# Side-chain swaps in a minibinder against an archaeal phosphatase domain

A phenylalanine on a loop, directly after two aspartates, is the most distinctive residue of this site. The target is a tyrosine specific protein phosphatases domain-containing protein from unclassified Euryarchaeota, and the binder was a helical protein of 87 residues.

Target sequence: MDEIYTIEDGRVGGRPGPTRLPWDLAVLKAEGFSVIVSFECDRLDPGEIRAAGIEHKMICVDDFTAPTIDQLFEFNEFVDRKIKEGKNVLTHCYAGRGRTGTFLASRLIWRGKPVEDAMKEVRAKILATQGTLAGAIEPVQLAALHHFARALTSRN

Starting binder: MTAEEFKEKAEALLKEAEETGDIEVAIEINKLLNKFLRNELNVDFFPEFIKISAAAMAAIEKGEDPAEQAFVVQKKLYEYTLEKIEQ

Folding the sequences together gives this model.
């Protein structure tokens, strides 16, 4: 089990990082993921990702913290570009639940879903694939998602 | 960083977060707590953090404000850190 959960009709996925759950990058690419966004950058070999022919972006967030509003915008703008290029995006942190879940919920918010619905959808997918919600979208991360949603409304 | 320096910085940040509600201050508190518990005290705080966080998430599901509950988690984790300092 590779513990990948997806949103956006499989175009954007989340999973544990390679130290927590080793990956086979050739298999991930064959499954359609040509882009990886890493939210955990310390326990990672970026060279192996690029050597596998997978585009790699790092948006590094410390464990147990929330992404900044700028990081949430950066992520969503990047994903918009990759989807327009016809590419699927895989994301990860260490466990694939807290930081990764927060960014994927922000993607749903970016596309118009209310914060509460986005959080519930992502947590349901995490539970279905990993069997646990331990560390999935913590209170500080949920507060950041609310702030992000307000910033989005103000921008428009 | 010494325990005294940690306490001074943590209490100043907690006060600022309570007064302003600034999410960037809240992020700074979490970074400080994480680094001190792991690096200076060598404590695996994940089990305690999950217990505290689960209670806060349950409160949010009942209608409590997420920003208020994030602050509750931070205060409880700070209290836990103080207990570990005194071991």
């Amino acid at each position: 089990m590779d513990e990948i959960y997806t949103i956006e009709d499989g175009r954007v996925g989340g999973r544990p990082g390679p130290t927590r759950l080793p990956w086979d990058l050739a298999v991930l690419k064959a499954e359609g993921f040509s882009v990886i966004v890493s939210f955990e950058c310390d326990r990672l070999d970026p060279g192996e990702i690029r050597a596998a022919g997978i585009e790699h972006k790092m948006i590094c967030v410390d464990d147990f913290t929330a992404p900044t509003i700028d990081q949430l915008f950066e992520f969503n703008e990047f994903v918009d570009r990759k989807i327009k290029e016809g590419k699927n995006v895989l994301t990860h942190c260490y466990a694939g639940r807290g930081r990764t879940g927060t960014f994927l919920a922000s993607r749903l918010i970016w596309r118009g879903k209310p914060v509460e619905d986005a959080m519930k959808e992502v947590r349901a997918k995490i539970l279905a694939t990993q069997g646990t919600l331990a560390g999935a979208i913590e209170p500080v991360q949920l507060a950041a998602l609310h702030h992000f949603a307000r910033a989005l409304t103000s921008r428009n | 960083m010494t325990a005294e320096e940690f306490k001074e910085k943590a209490e100043a940040l907690l006060k600022e977060a309570e007064e302003t509600g600034d999410i960037e201050v809240a992020i700074e508190i979490n970074k400080l707590l994480n680094k001190f518990l792991r690096n200076e005290l060598n404590v695996d705080f994940f089990p305690e953090f999950i217990k505290i966080s689960a209670a806060a998430m349950a409160a949010i599901e009942k209608g409590e404000d997420p920003a208020e509950q994030a602050f509750v988690v931070q205060k409880k984790l700070y209290e836990y850190t103080l207990e570990k300092i005194e071991q």

All structures and effects on binding below are computed estimates, presumably reasonable but never measured. Each variant was made from the incumbent, the best design up to that point, and its swaps were carried forward only where stated.

## 1. F49Y/M57V

In binder helix 3, F49 lay against target F64 and E138, and M57 against target P139. What F49Y/M57V did, in essence, was reduce predicted binding. Both positions kept their partners, and Y49 added a hydrogen bond to target E138. The shorter valine may have covered the proline less well, although the swaps were not separated.

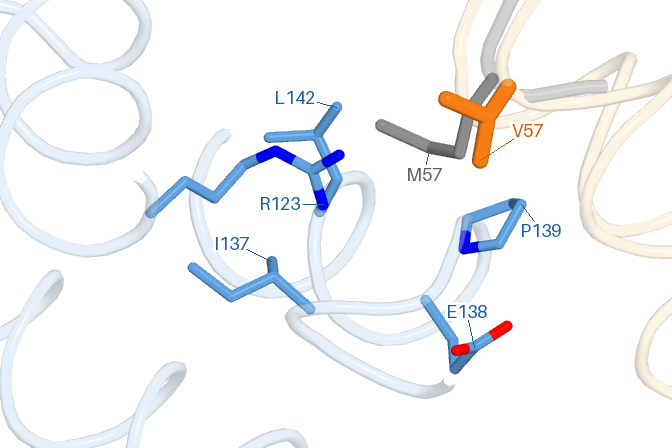
M57V near target E138, P139 and L142, with the old side chain in gray, the new one in orange and target residues in blue. In every panel, a dashed line is a polar contact in that particular model; the description keeps to bonds found in a majority of the models.

## 2. I23L

Binder I23, in helix 2, rested on target A143, A144 and H147. With I23L in place, the binder was predicted to outperform the incumbent, and the swap was kept. L23 retained target A144 and H147 but exchanged A143 for I69. Moving the branch farther from the backbone probably let the side chain reach this larger hydrophobic partner.

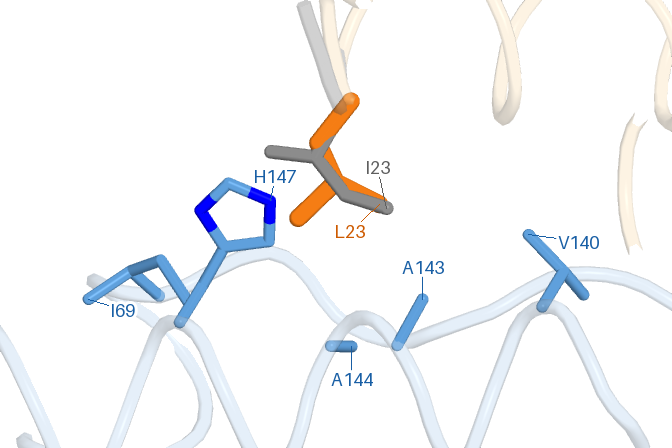
I23L among target I69, A143, A144 and H147.

## 3. A26Q/F46Y

Binder A26, in helix 2, only grazed target V140, while F46, in helix 3, lay against target F64. With A26Q/F46Y, the binder was expected to bind more tightly, and both swaps were carried forward. Q26 and Y46 touched the same residues as their predecessors, so their contacts neither explained the gain nor showed which swap supplied it.

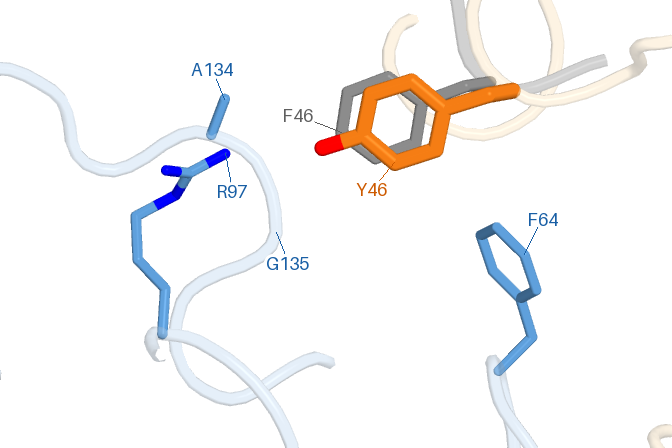
F46Y beside target F64, R97, A134 and G135.

## 4. A70S

Binder A70, in helix 4, sat against target P139 and V140. Judged against the incumbent, the A70S variant's modelled hold on the target was looser. S70 kept both neighbours, but binder L23 lost target I69 and binder K31 lost its packing against target D62. A hydroxyl is probably costly to bury against two nonpolar side chains.

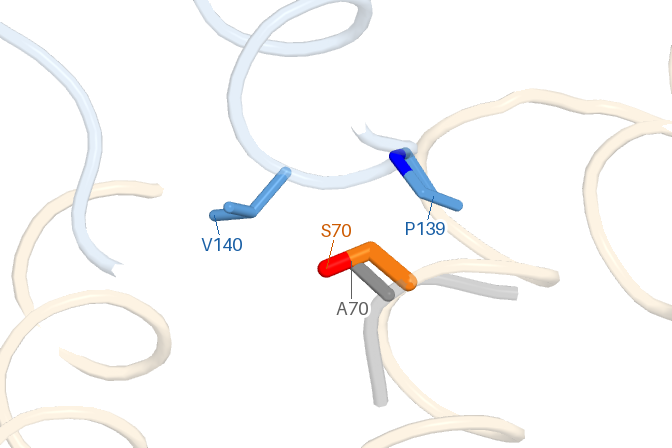
A70S facing target P139 and V140.

## 5. N30M/Q69A

Binder N30, in helix 2, hydrogen-bonded to the backbone of target F64 and touched T65; binder Q69, in helix 4, skimmed target P139. The net effect of N30M/Q69A was to weaken predicted binding. M30 scarcely reached the loop, A69 remained marginal, and binder V73 gained contact with target P139. Methionine cannot replace the amide's hydrogen bond, a plausible cause, though Q69A may have contributed.

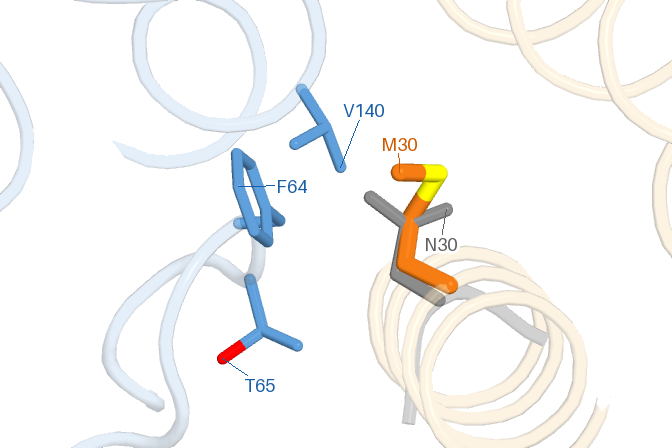
N30M near target F64, T65 and V140.

## 6. N34S/P66A

Binder N34, in helix 2, hydrogen-bonded to the backbone of target D63, and binder P66, in helix 4, met target L142 and A143. With N34S/P66A in place, the binder surpassed the incumbent in the predictions and replaced it. S34 gave up the hydrogen bond and settled against target F64, binder A66 kept the proline's partners, and binder K31 lost packing against target D62. Smaller side chains may have let the helices seat more closely, but neither swap was tested alone.

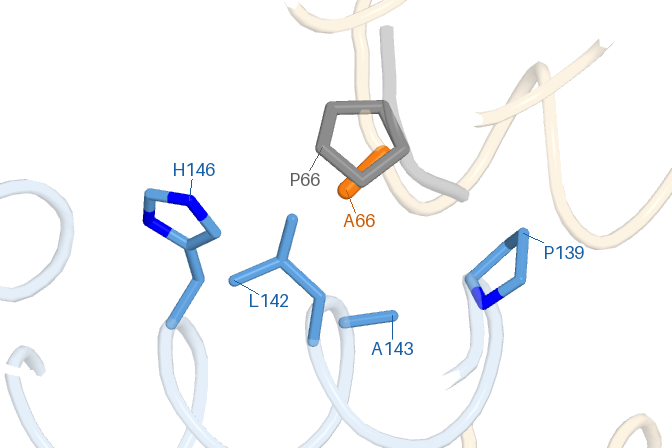
P66A beside target P139, L142, A143 and H146.

## 7. N30W/Y46V

Binder N30 hydrogen-bonded to the backbone of target F64, a residue that binder Y46 also contacted. With N30W/Y46V, the binder was expected to bind far less tightly. W30 lay on target F64 and T65 and bonded to the D63 backbone instead, while V46 still touched F64. Contacts shifted along helix 2, with binder L23, I27 and S34 losing target I69, T68 and F64, respectively. This suggests that the bulky indole displaced the helix, although the valine may share the blame.

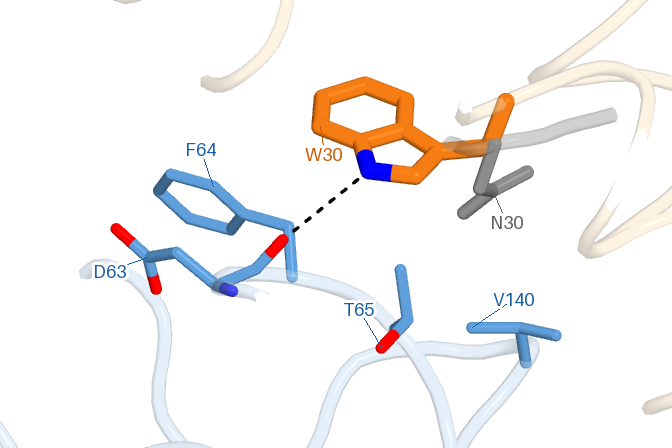
N30W with target D63, F64, T65 and V140.

## 8. F49Y/I60V

In helix 3, binder F49 contacted target F64 and E138, and binder I60 covered target P139 and L142. Relative to the incumbent, the F49Y/I60V variant's predicted hold was neither firmer nor looser. Y49 again hydrogen-bonded to target E138, whereas V60 retained only a glancing contact with L142. A gain and a loss may have cancelled, or both may have mattered little.

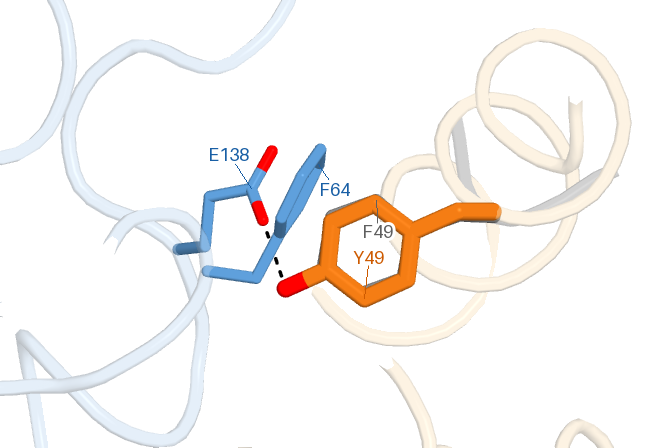
F49Y beside target F64 and E138.

## 9. G21Q/E24L

Binder G21, in a loop, and E24, in helix 2, lay just within reach of target H147 and T68, respectively. What G21Q/E24L did, basically, was leave computed binding as it was. Q21 stayed peripheral, while L24 made fuller contact with target T68. Added hydrophobic surface at this rim appeared to offer little.

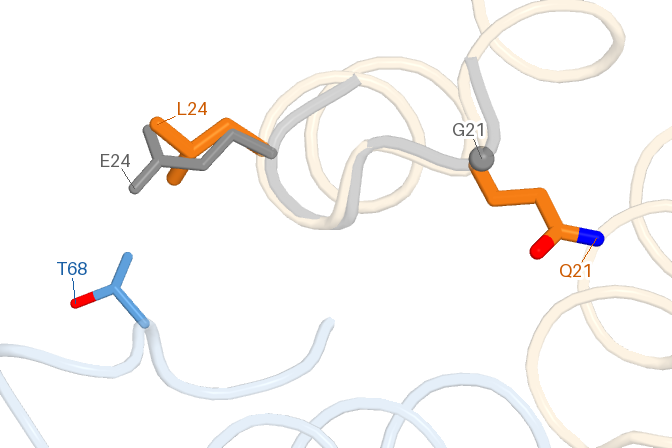
E24L and G21Q, shown with target T68.

## 10. Y46E

Binder Y46 was one of several aromatic residues around target F64. With Y46E in place, the binder roughly matched the incumbent in predicted binding. E46 still lay against target F64, and binder N30 gained contact with target T65. A ring thus seemed dispensable here, perhaps because glutamate's methylene groups supplied enough packing.

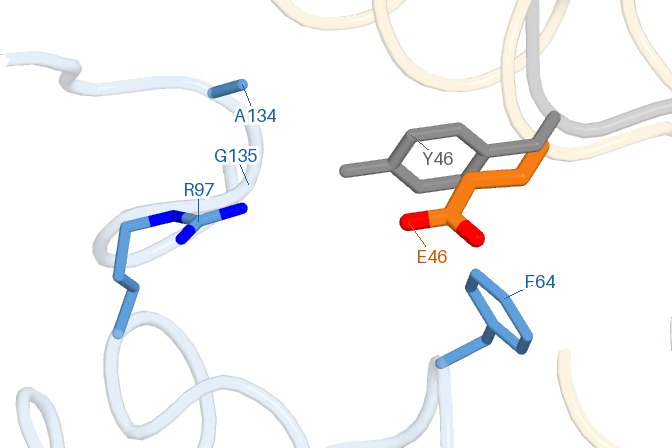
Y46E near target F64, R97, A134 and G135.

## 11. L23F/F49M

Binder L23 nestled among target I69, A144 and H147, and binder F49 spanned target F64 and E138. With L23F/F49M, much weaker binding was expected. F23 traded target I69 for A143, and M49 lost target E138. Binder I27 also left target A66, and the salt bridge from binder K31 to target D62 broke. The ring may have been too large at position 23 and missed at position 49; their shares could not be separated.

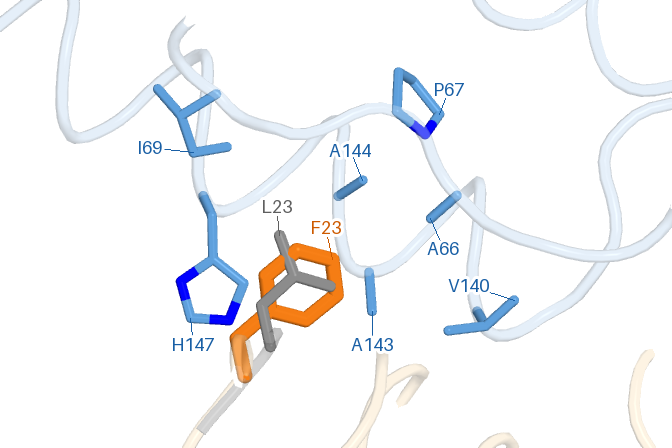
L23F among target I69, A143, A144 and H147.

## 12. Q69L

Binder Q69 made only passing contact with target P139. Compared with the incumbent, the Q69L variant had a looser predicted hold. L69 remained marginal, binder A66 lost target A143, and binder E61 gained a salt bridge to target R123. These mixed changes did not clearly explain the decline.

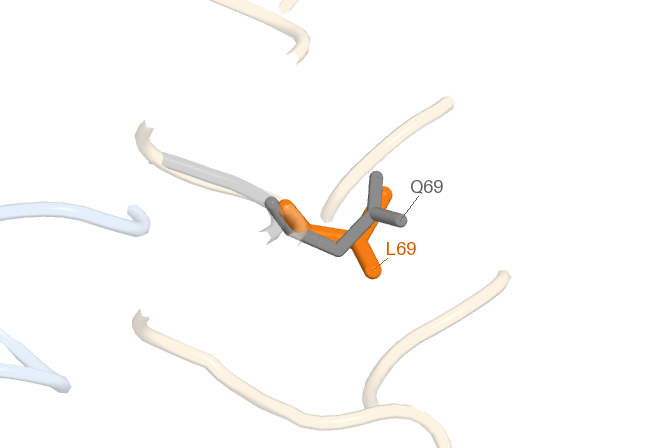
Q69L, with no target residue close enough to be drawn.

## 13. A70V

The methyl group of binder A70 faced target P139 and V140. What A70V did was lower predicted binding. V70 kept both contacts and binder L23 gained target A143, but binder I60 lost target P139, and binder A66 lost target L142 and A143. Valine probably propped this part of the binder away from the surface. Together with A70S, this pointed to a snug, nonpolar space suited to alanine.

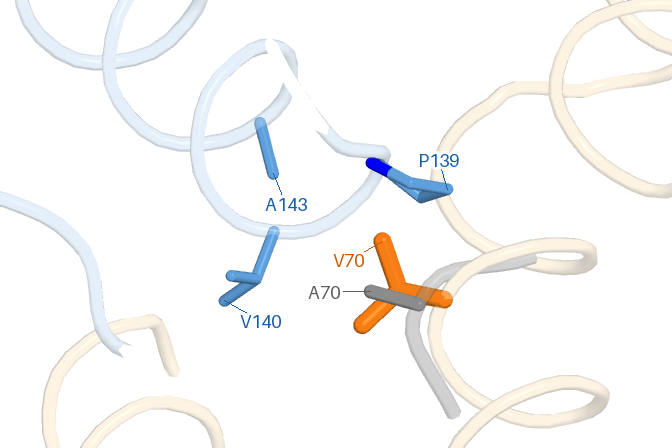
A70V facing target P139, V140 and A143.

## 14. I27Q/I60R

Binder I27, in helix 2, lay on target A66 and T68, and binder I60 on target P139 and L142. With I27Q/I60R in place, the binder was computed to underperform the incumbent. Q27 touched target T65 and A66 and hydrogen-bonded to the latter's backbone. R60 kept target L142 and formed a salt bridge with E116, but left P139. Binder L23 also lost target I69, and binder K31 its bridge to target D62. The new polar bonds apparently did not repay these losses.

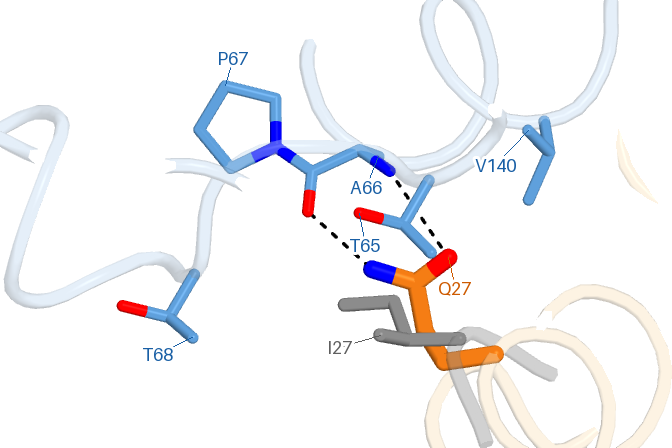
I27Q alongside target T65, A66, P67 and T68.

## 15. Y46Q/Q74L

Binder Y46 bordered target F64, while Q74, in helix 4, hardly reached target V140. With Y46Q/Q74L, the binder was expected to bind much less tightly. Q46 kept its partner, L74 engaged target V140, and binder S53 and A56 met target P139. Helix 2, however, lost the N30 hydrogen bond and S34 contact with target F64, and the K31 bridge to target D62. Since glutamate had been tolerated at position 46, L74 may have tilted the binder off this loop, but it was not tested alone.

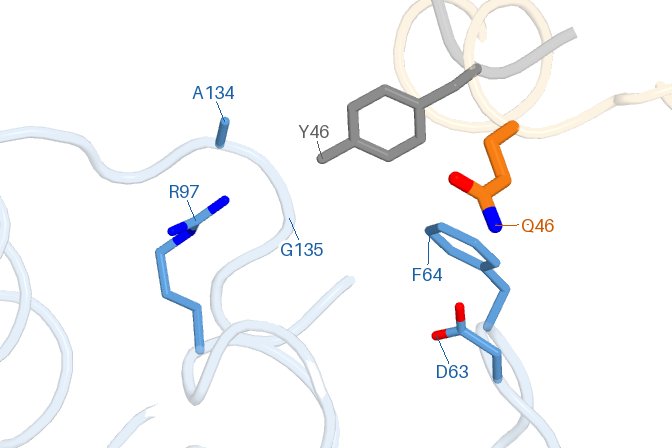
Y46Q near target D63, F64 and R97.

## 16. F45P/F49Y

Binder F45 and F49, in helix 3, both contacted target F64, with F49 also reaching target E138. Judged against the incumbent, the F45P/F49Y variant's modelled hold was about the same. Both new residues preserved those contacts, and binder K31 added packing against target D62. Y49 formed no hydrogen bond to target E138 this time, suggesting that the bond was not a dependable feature.

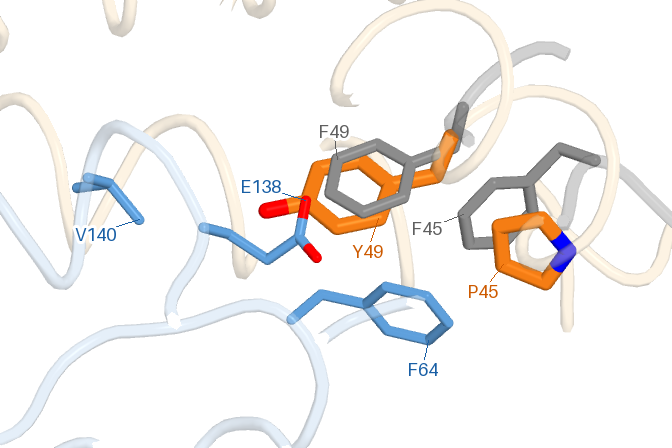
F49Y and F45P with target F64, E138 and V140.

## 17. I27T

Binder I27 rested on target A66 and T68. In effect, I27T left predicted binding where it was. T27 contacted target T65 instead, and binder L23 lost target I69. Threonine, branched like isoleucine, may have been an adequate substitute beside this partly polar loop, and the I69 contact was apparently not essential.

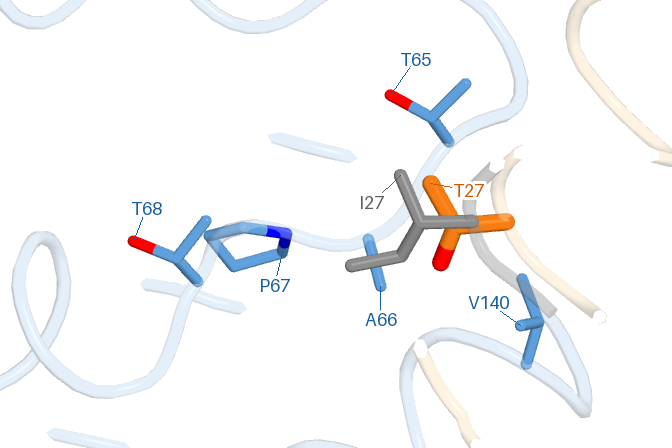
I27T alongside target T65, A66, P67 and T68.

## 18. I29V/F45P

Binder I29, in helix 2, had no consistent contact with the target, while binder F45 lay against target F64. With I29V/F45P in place, the binder was predicted to fall short of the incumbent. V29 stayed off the interface, P45 kept its partner, and binder K31 gained packing against target D62 and T65, none of which explained the decline. Because F45P had been tolerated alongside F49Y, I29V may have loosened the binder's internal packing.

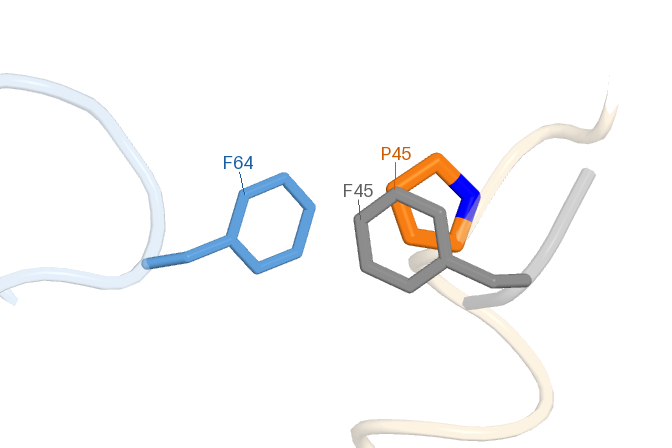
F45P beside target F64.

## The final design

The best design was variant 6, which carried I23L/A26Q/N34S/F46Y/P66A. It was predicted to bind far better than the starting binder, and its interface was modelled with confidence.

Final binder: MTAEEFKEKAEALLKEAEETGDLEVQIEINKLLSKFLRNELNVDFYPEFIKISAAAMAAIEKGEDAAEQAFVVQKKLYEYTLEKIEQ

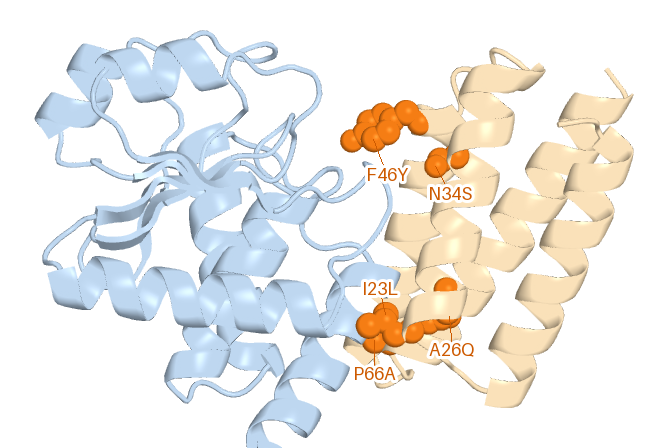
The final complex, with the target in pale blue, the binder in pale orange and side chains that differ from the start as orange spheres.

## What the target wants from a binder

The predictions favored a binder that surrounded target F64, here with S34, F45, Y46 and F49. Position 46 also accepted glutamate, and position 49 tolerated tyrosine in some combinations. Polar residues secured the same loop: binder N30 bonded to its backbone, and K31 and K35 formed salt bridges with target D62. Each of the largest predicted losses disrupted at least one of these polar anchors.

Across the rest of the site, the predictions favored closely fitted nonpolar side chains: leucine at binder position 23 against target I69, A144 and H147, binder M57 and I60 over target P139, and alanines at binder positions 66 and 70 against the target's P139–A143 stretch. Binder S53 added a hydrogen bond to target E138.

They disfavored serine or valine at binder position 70, leucine at 69, and variants that included bulky rings at 23 or 30 or leucine at 74. New hydrogen bonds and salt bridges brought no predicted benefit when existing packing was lost along the way.